# Fitting a nanobody to a hydrophobic site on an SRPBCC protein

How do you hold on to a surface that offers so few polar handles? This site on a bacterial SRPBCC family protein is mostly leucines and aromatic rings, spread over a helix, strands and loops. Burying such groups away from water is favorable, but it takes side chains that match their shape, and any charge buried along with them comes at a cost.

Target sequence: MATRRLRFESYVEVTPTEAWAWVTSMKGISTEMHPYLRMTAPPGVTGIADLAFEPGMPLFRGRLLLGGVLPVGWTDLTLRELEPGRRFVEESPMSAMRQWRHERRIVEAHAGVDIIDQLDFEPRFGGWLTEAFVRRLFEHRHSVLRRALTPSLGGRASREKPA

Starting nanobody (VHH): EVQLVESGGGLVQAGESLRLSCAASGSIPRLNIMGWYRQPPGKQREGVAAILFDLFTFYAESVKGRFAISKANAKNTVYLQMNSLRPEDTAVYYCKVETLDAEYWGQGTQVTVSS

The predicted pose of the binder on its target:
């Protein structure tokens, strides 16, 4: 039984409000995880901050699709803490993990924000391989954050792709 | 039931290459993890490389850039290409297949790298 701990940090030149809106949207979450993982959501869910928040109560159950195509399990997406505009803590039961805790923080810095992810998890199987996948997934997610959250000059956000 | 047979081990000099093979008998569910582990002399078994559900490959930091894992699904065989071998790669190498219900291990094949 070994809890795995990982931390990722990226600086992006957007306002805290812009960052928060993106990272809590289903579109943003899906863009961050593509192509490594896809999480489904019920119809009509556009963001995790839009739903009635009660600490420890699942918001919804999603299916997890590895590579976007291979069903590998489920997650009961659950927020433990929510500080609008600043921070959330997800502690979600899921088929692949005995424990999953994900804290994301948005911290003002210079002309933008730092987005900081802290992960604490225990895989049910695969051990080091599951940790390696989670590391690669979050490295990719942070690469996407740095690309997607840019000032609006000539920007991708002002030309919004239909993603 | 699944049985795994490793082959391709042996004695080589530092800087040389070896290719390990692991042939699986029996039916393997589509959701599987196939990989290689090794046990150096006097140390615990450690992960080397794996293929997750035929989608992603992963490597231990100590072997990245030197080792390559691959799979021939028509033959139910997973391979480990080991290039630029070093004395610290000396170990018994084990093939593993993990499914949602069970894990299967081969008997191991010795790799010895002399300086």
């Amino acid at each position: 039984m070994a809890t795995r701990r990982l931390r990722f940090e990226s600086y992006v030149e957007v306002t805290p409000t812009e960052a928060w809106a993106w990272v809590t949207s289903m579109k943003g979450i899906s863009t961050e995880m593509h192509p490594y993982l896809r999480m489904t959501a019920p119809p009509g869910v556009t963001g995790i901050a839009d739903l009635a928040f009660e600490p420890g109560m699942p918001l919804f159950r999603g299916r997890l699709l590895l590579g976007g195509v291979l069903p590998v399990g489920w997650t009961d997406l659950t927020l433990r803490e929510l500080e609008p505009g600043r921070r959330f803590v997800e502690e979600s039961p899921m088929s692949a993990m005995r424990q999953w805790r994900h804290e994301r923080r948005i911290v003002e810095a210079h002309a933008g924000v730092d987005i900081i992810d802290q992960l604490d998890f225990e895989p049910r199987f695969g051990g080091w391989l599951t940790e390696a996948f989670v590391r690669r997934l979050f490295e990719h997610r942070h690469s996407v954050l740095r690309r997607a959250l840019t000032p609006s000059l000539g920007g991708r956000a002002s030309r919004e792709k239909p993603a | 039931e699944v049985q795994l047979v490793e082959s391709g081990g042996g004695l080589v000099q530092a800087g040389e290459s070896l290719r390990l093979s692991c042939a699986a008998s029996g039916s393997i569910p589509r959701l599987n993890i196939m990989g290689w582990y090794r046990q150096p002399p006097g140390k615990q078994r450690e992960g080397v490389a794996a293929i997750l559900f035929d989608l992603f490959t992963f490597y231990a930091e100590s072997v990245k850039g030197r080792f390559a894992i691959s799979k021939a699904n028509a033959k139910n065989t997973v391979y480990l290409q080991m290039n630029s071998l070093r004395p610290e790669d000396t170990a018994v190498y084990y093939c593993k297949v993990e499914t949602l219900d069970a894990e299967y291990w081969g008997q191991g094949t010795q790799v010895t790298v002399s300086s």

All the structures and binding outcomes here come from computation, and none has been measured. Numbering runs sequentially along each chain, without an antibody numbering scheme. Mutations are always in the nanobody, and each design is built on and compared with the current lead, initially the starting sequence.

## 1. L55R

The L55R variant is predicted to bind the target worse than the starting design. In CDR2, Leu55 rests against the target's Leu66 and Leu70, whereas the arginine variant cannot be placed reliably. Trading a leucine among leucines for a charged group plausibly costs hydrophobic packing in this setting, and the mutation is set aside.

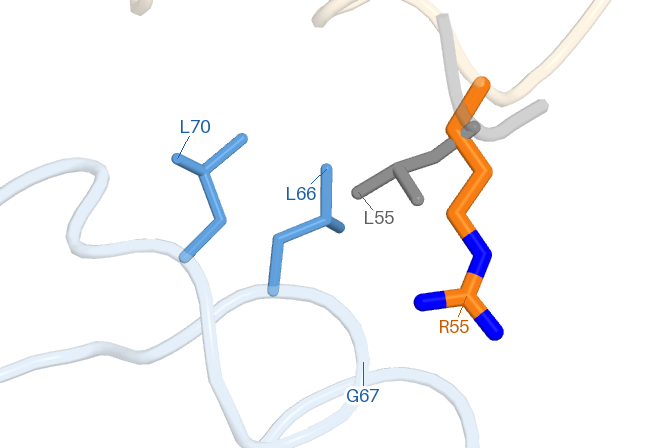
L55R near the target's Leu66, Gly67 and Leu70, with the old side chain gray, the new one orange and target residues blue. Here and below, any dashes link polar atoms that lie close in one sampled model; the text follows the consensus of the predictions, so the two can differ.

## 2. E98Q

Following E98Q, the target is expected to be bound better. Glu98, in CDR3, touches the target's Phe125 and hydrogen-bonds to the backbone of Gly126. Gln98 keeps no consistent contact, although the nanobody's Ala50 now reaches the target's Trp128. Removing a charge beside a greasy surface may outweigh the lost hydrogen bond, but the contacts don't establish that. This becomes the current lead.

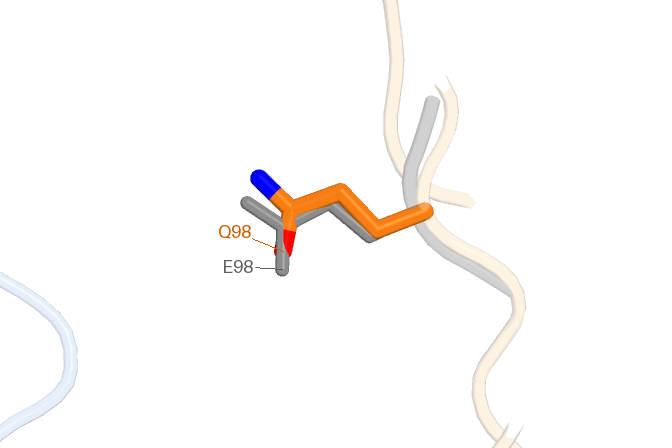
E98Q with the old binder laid onto the new pose and no target residue close enough to draw.

## 3. F58K

The F58K change hurts predicted binding badly. Phe58, in CDR2, lies along the target helix, among Trp128, Leu129, Ala132, Phe133 and Arg136. With lysine, no dependable pose emerges. A flexible chain is probably a poor substitute for the flat ring, and its positive charge would sit near the target's arginine. Phe58 stays.

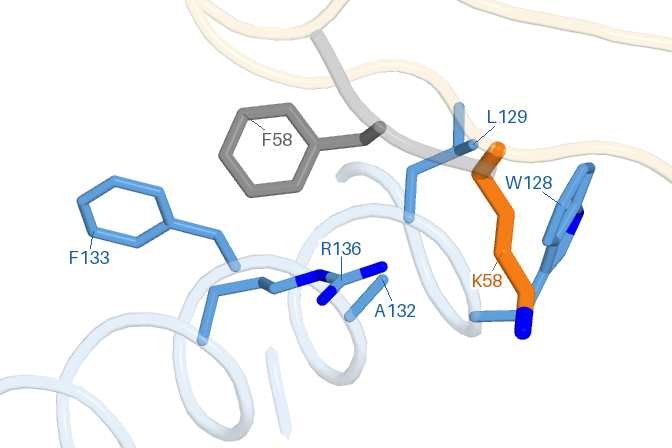
F58K beside the target's Trp128, Leu129, Ala132, Phe133 and Arg136.

## 4. L31F

Under L31F, modelled binding is essentially unaffected. Leucine and phenylalanine at this CDR1 position both lean on the target's Leu70. The larger ring finds no new partner, which may be why it adds nothing, and the current lead keeps its leucine.

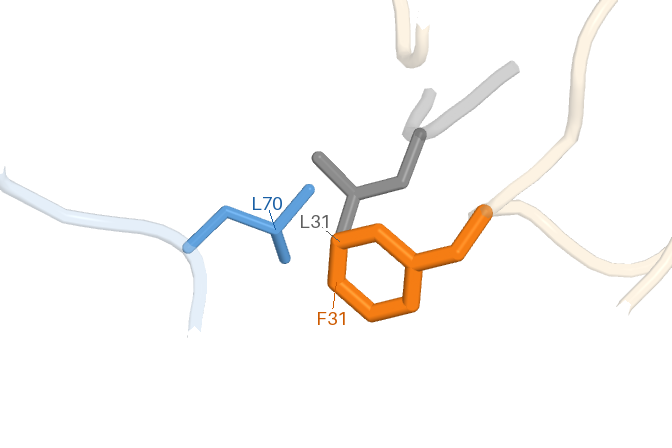
L31F next to the target's Leu70.

## 5. A50R

The A50R variant's predicted grip on the target is far looser. Ala50, in CDR2, tucks its methyl group against Trp128 and Leu129 of the target helix. With arginine there, the arrangement of the complex becomes uncertain. A spot that suits a methyl probably has neither room for a long side chain nor a partner for its charge, so alanine remains.

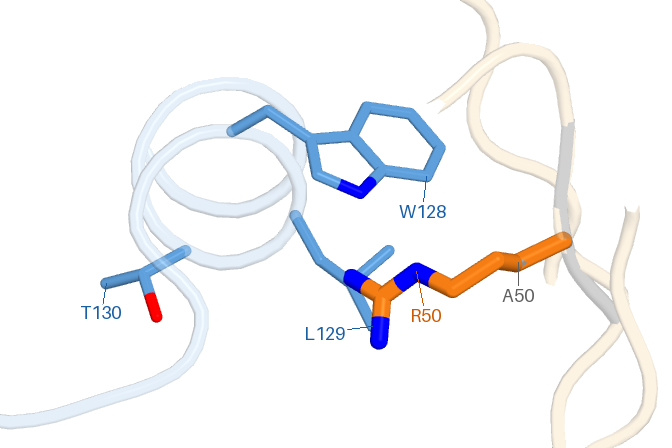
A50R laid onto the earlier design's pose, with the target's Trp128, Leu129 and Thr130.

## 6. L31A and L55R

Consider L31A with L55R, a pair that improves predicted binding. Ala31 only grazes the target's Leu70, where leucine made firm contact. In the current lead, Leu55 merely brushes the target's Leu66 and Gly67, while Arg55 settles against Pro35 in a target loop. Nearby, the nanobody's Phe53 gains the target's Gly67 and Val69, and its Phe56 exchanges Leu66 and Phe133 for Pro35.

So why does L55R alone do worse in design 1? There it replaces a well-packed leucine, and neither E98Q nor L31A is present. Context seems to matter, though neither mutation here can be credited separately. Both join the current lead.

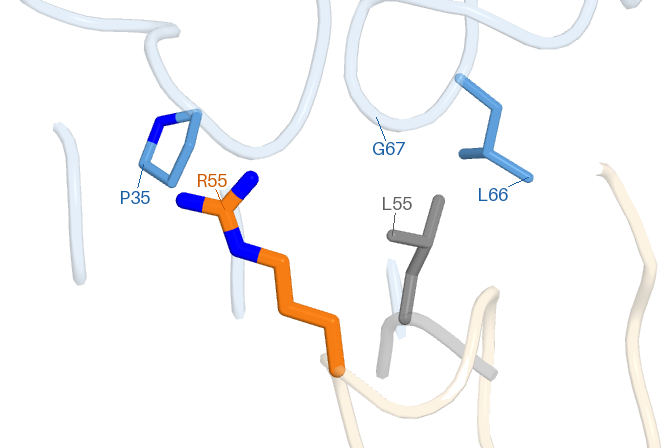
L55R with the target's Pro35, Leu66 and Gly67.

## 7. F58W and Y59I

The variant with F58W and Y59I is predicted to bind far worse. Before the change, Phe58 covers the target's Leu129, Ala132, Phe133 and Arg136, and its CDR2 neighbor Tyr59 just skims Trp128. Afterwards there is no trustworthy model of the interface. Tryptophan may be too bulky, or isoleucine may disturb the local structure, and this design can't separate the two. Neither is kept.

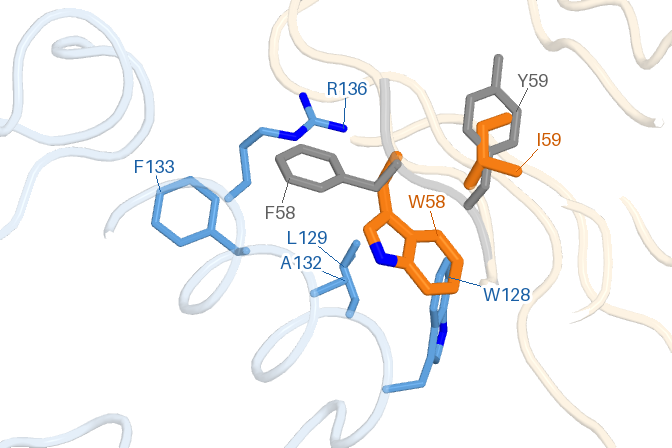
F58W and Y59I laid onto the earlier design's pose, beside the target's Trp128, Leu129, Ala132, Phe133 and Arg136.

## 8. F58V

Following F58V, the target should be bound far worse, according to the prediction. Val58 touches the target's Trp128 and Ala132 but gives up Leu129, Phe133 and Arg136. Elsewhere, the nanobody's Ile33 gains Leu129, Phe56 regains Leu66 and Arg55 hydrogen-bonds to the Gly67 backbone, while its Leu52 loses Leu66 and Phe53 loses Gly67 and Val69. Being hydrophobic apparently isn't enough at 58, since valine lacks the ring's reach. The current lead stands.

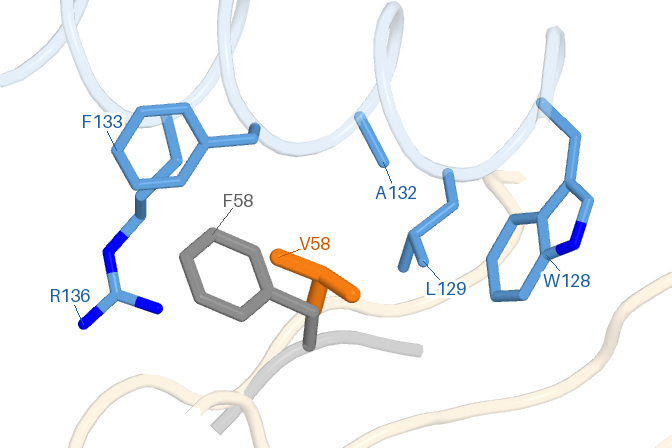
F58V against the target's Trp128, Leu129, Ala132, Phe133 and Arg136.

## 9. I33P

The I33P change is computed to hurt binding severely. Ile33, in CDR1, only lightly touches the target's Leu66 and Leu129, yet the proline variant has no well-defined pose. Such faint contacts hardly explain the loss. Proline removes a backbone NH and restricts the chain, so it may distort the nanobody itself. Ile33 is retained.

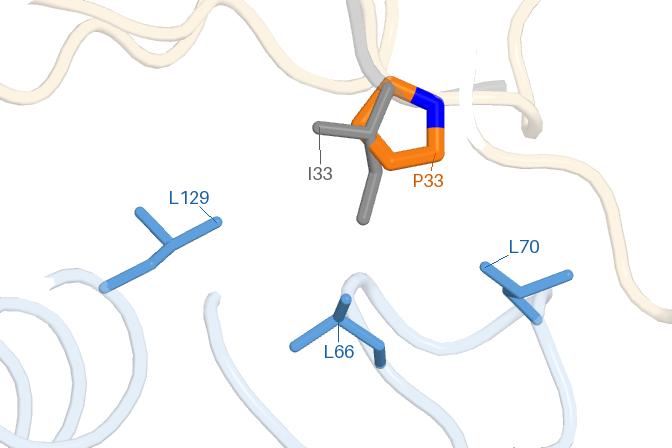
I33P laid onto the earlier design's pose, near the target's Leu66, Leu70 and Leu129.

## 10. R55K

Under R55K, predicted binding is about the same. Arg55 lies against the target's Pro35, while Lys55 has no lasting contact with the target. That suggests the proline contact is worth little in itself, and that either long, positive side chain is acceptable here. Arginine stays in the current lead.

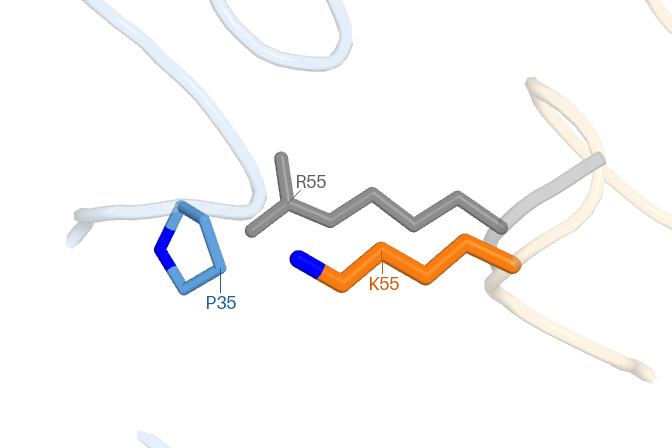
R55K beside the target's Pro35.

## 11. R55V and F58M

With R55V and F58M, the expected grip is far looser than before. The mutations replace the arginine on the target's Pro35 and the ring on its helix, and the resulting pose is unreliable. Methionine is greasy but lacks a rigid, flat face. Designs 3 and 8 make position 58 the likelier culprit, although valine at 55 isn't tested alone. Both are dropped.

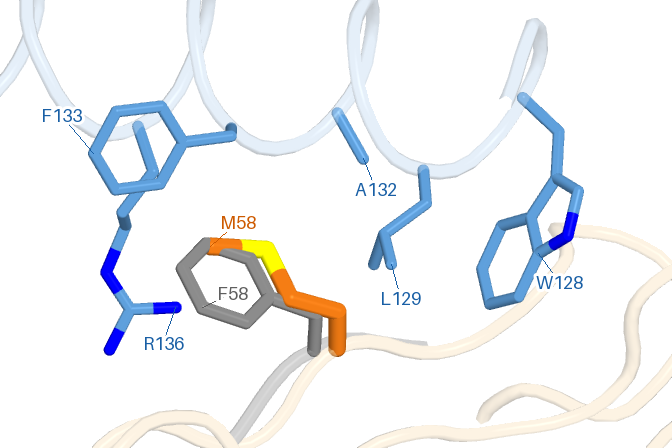
F58M with the target's Trp128, Leu129, Ala132, Phe133 and Arg136.

## 12. F53I

Consider F53I, which is predicted to improve binding. Phe53, in CDR2, spreads over the target's Leu66, Gly67, Val69 and Leu70. Ile53 lets go of Val69 and keeps the rest, while the nanobody's Leu52 picks up the target's Phe133. A compact, branched side chain may nest better among these leucines and let its neighbor settle against the helix. This is the new current lead.

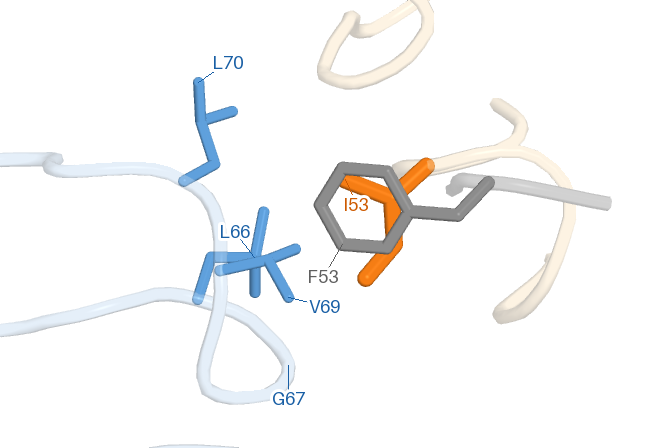
F53I among the target's Leu66, Gly67, Val69 and Leu70.

## 13. A50F and L100F

The variant with A50F and L100F binds far worse in the prediction. Phe50 meets the same target residues as alanine, Trp128 and Leu129. In CDR3, Leu100 contacts the target's Pro71, whereas Phe100 contacts Leu70. Crowding at 50 would agree with the A50R result, but the contacts don't show a clear cause and either ring could be responsible. Neither is carried forward.

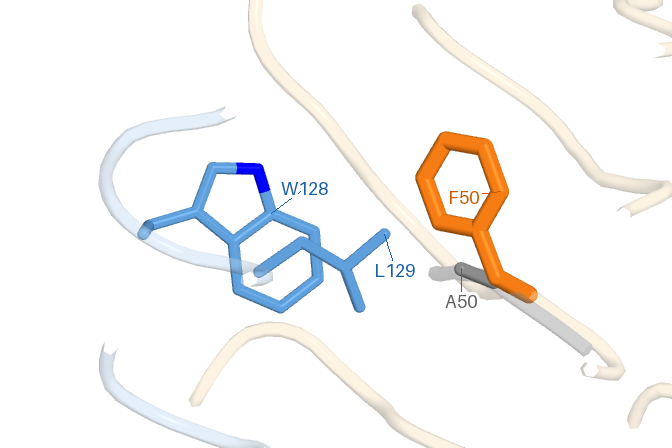
A50F against the target's Trp128 and Leu129.

## 14. A31F and I33V

Following A31F and I33V, the target is expected to be bound worse. Phe31 extends beyond alanine's contact with the target's Leu70 to Leu66 and Val72. Ile33, which in the current lead sits on Leu66 and Leu70, becomes a valine that touches Leu129 instead. The nanobody's Arg30 gains the target's Leu70, and its Leu52 loses Leu129.

Phenylalanine at 31 is neutral in design 4, so the shorter residue at 33 or the combined repacking may be the trouble. The current lead is unchanged.

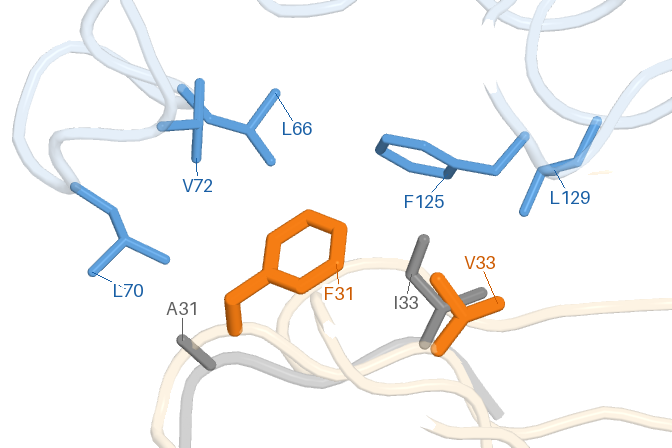
A31F and I33V, with the old binder laid onto the new pose, near the target's Leu66, Leu70, Val72, Phe125 and Leu129.

## 15. L52I

The L52I change is roughly neutral for computed binding. Leu52, in CDR2, bridges the target's strand residue Leu66 and helix residues Leu129 and Phe133. Ile52 keeps only Leu66, and the neighboring Ile53 loses its own contact with that residue. The contacts don't explain why these losses cost so little. With nothing gained, leucine stays.

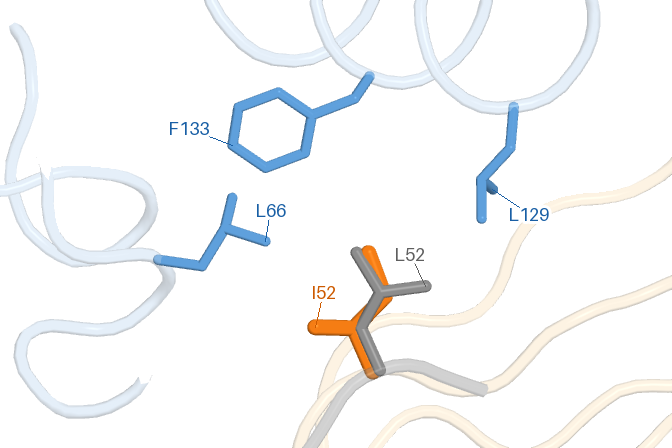
L52I with the target's Leu66, Leu129 and Phe133.

## 16. F58S

Under F58S, predicted binding is far worse. Serine replaces the ring covering the target's Leu129, Ala132, Phe133 and Arg136, and no convincing pose is found. Being both small and polar, it presumably leaves that stretch of helix uncovered. It is not adopted.

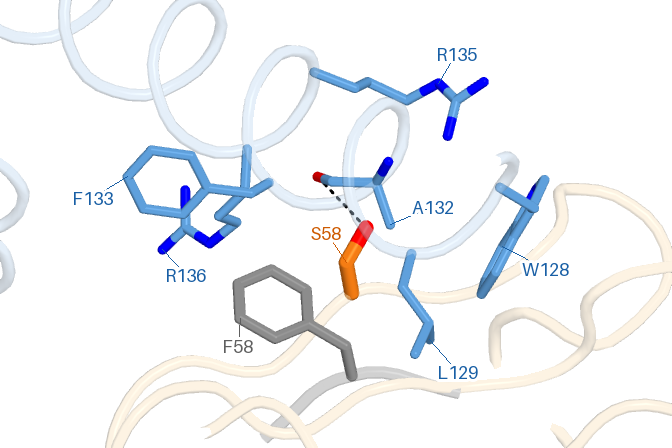
F58S near the target's Trp128, Leu129, Ala132, Phe133, Arg135 and Arg136.

## 17. I53Y

The I53Y variant's modelled grip is far looser. Tyr53 keeps isoleucine's contacts with the target's Leu66, Gly67 and Leu70, adds Val69 and hydrogen-bonds to the Gly67 backbone. The contacts alone would point the other way. Since phenylalanine also trails isoleucine, a ring may fit awkwardly here, and the hydrogen bond may not repay stripping water from the hydroxyl. Ile53 remains.

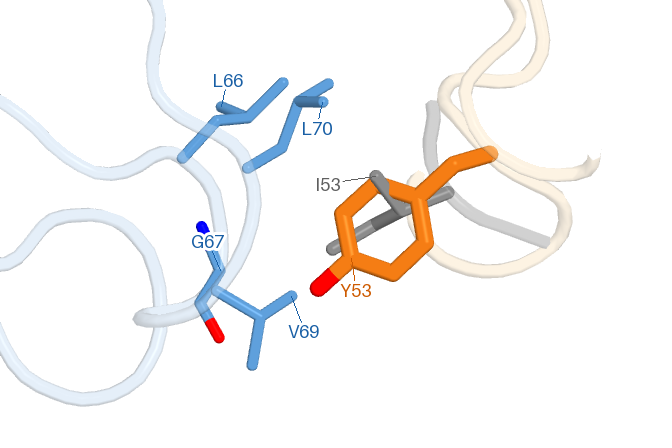
I53Y among the target's Leu66, Gly67, Val69 and Leu70.

## 18. F58K

Consider F58K on this newer background, where it again worsens predicted binding greatly. The ring on the target's Leu129, Ala132, Phe133 and Arg136 is gone, and the complex cannot be modelled with confidence. The mutations adopted since design 3 don't appear to make up for it, and Phe58 stays.

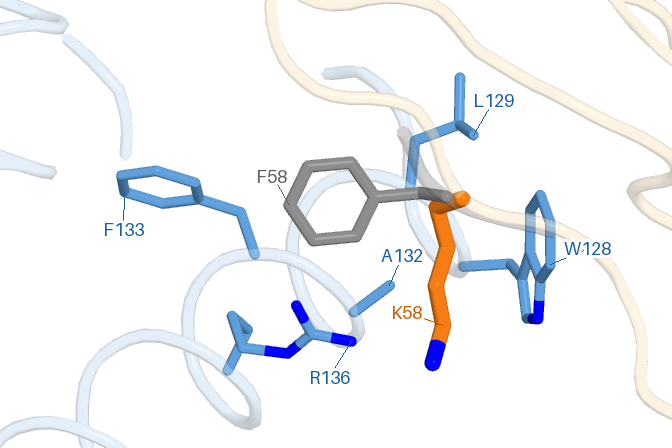
F58K in the newer background, beside the target's Trp128, Leu129, Ala132, Phe133 and Arg136.

## What this target wants from a binder

Design 12 is the best overall, carrying L31A, F53I, L55R and E98Q. It is predicted to bind far better than the starting nanobody, with moderate confidence in the modelled interface.

Final sequence: EVQLVESGGGLVQAGESLRLSCAASGSIPRANIMGWYRQPPGKQREGVAAILIDRFTFYAESVKGRFAISKANAKNTVYLQMNSLRPEDTAVYYCKVQTLDAEYWGQGTQVTVSS

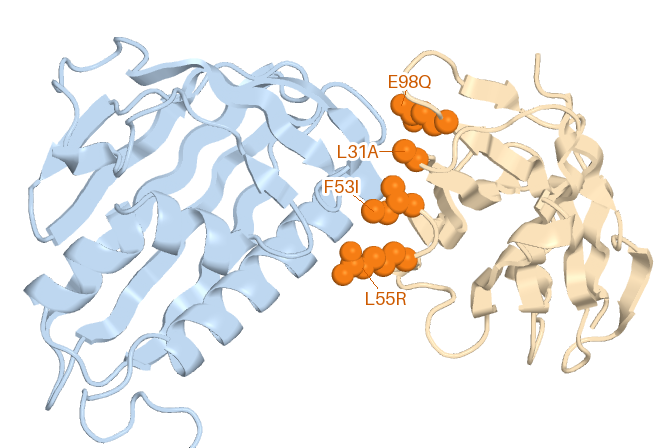
The final complex, with the target pale blue, the binder pale orange and side chains that differ from the start as orange spheres.

The predictions favor an interface carried mainly by CDR2. Above all, they favor phenylalanine at 58 against the target helix, as every design replacing it fares far worse. They also favor a small residue at 50 beside the target's Trp128 and Leu129, leucine or isoleucine at 52, and isoleucine at 53 against the target's Leu66 and Leu70.

Around that core, the nanobody's Ile33 meets the same leucines, Phe56 covers the target's Pro35, Tyr36 and Gly67, and Leu100 meets its Pro71. Hydrogen bonds from the nanobody's Tyr37 to Trp128 and from its Thr57 backbone to Arg136 appear in both the starting and final models, though neither position is varied. Position 31 needs no bulk, 55 accepts arginine or lysine in the later background, and neutral glutamine is favored over glutamate at 98.

The predictions argue against charge at 50 or 58, a ring at 53, proline at 33 and, less certainly, bulk at 50. On this surface they favor a close hydrophobic fit over simply adding contacts.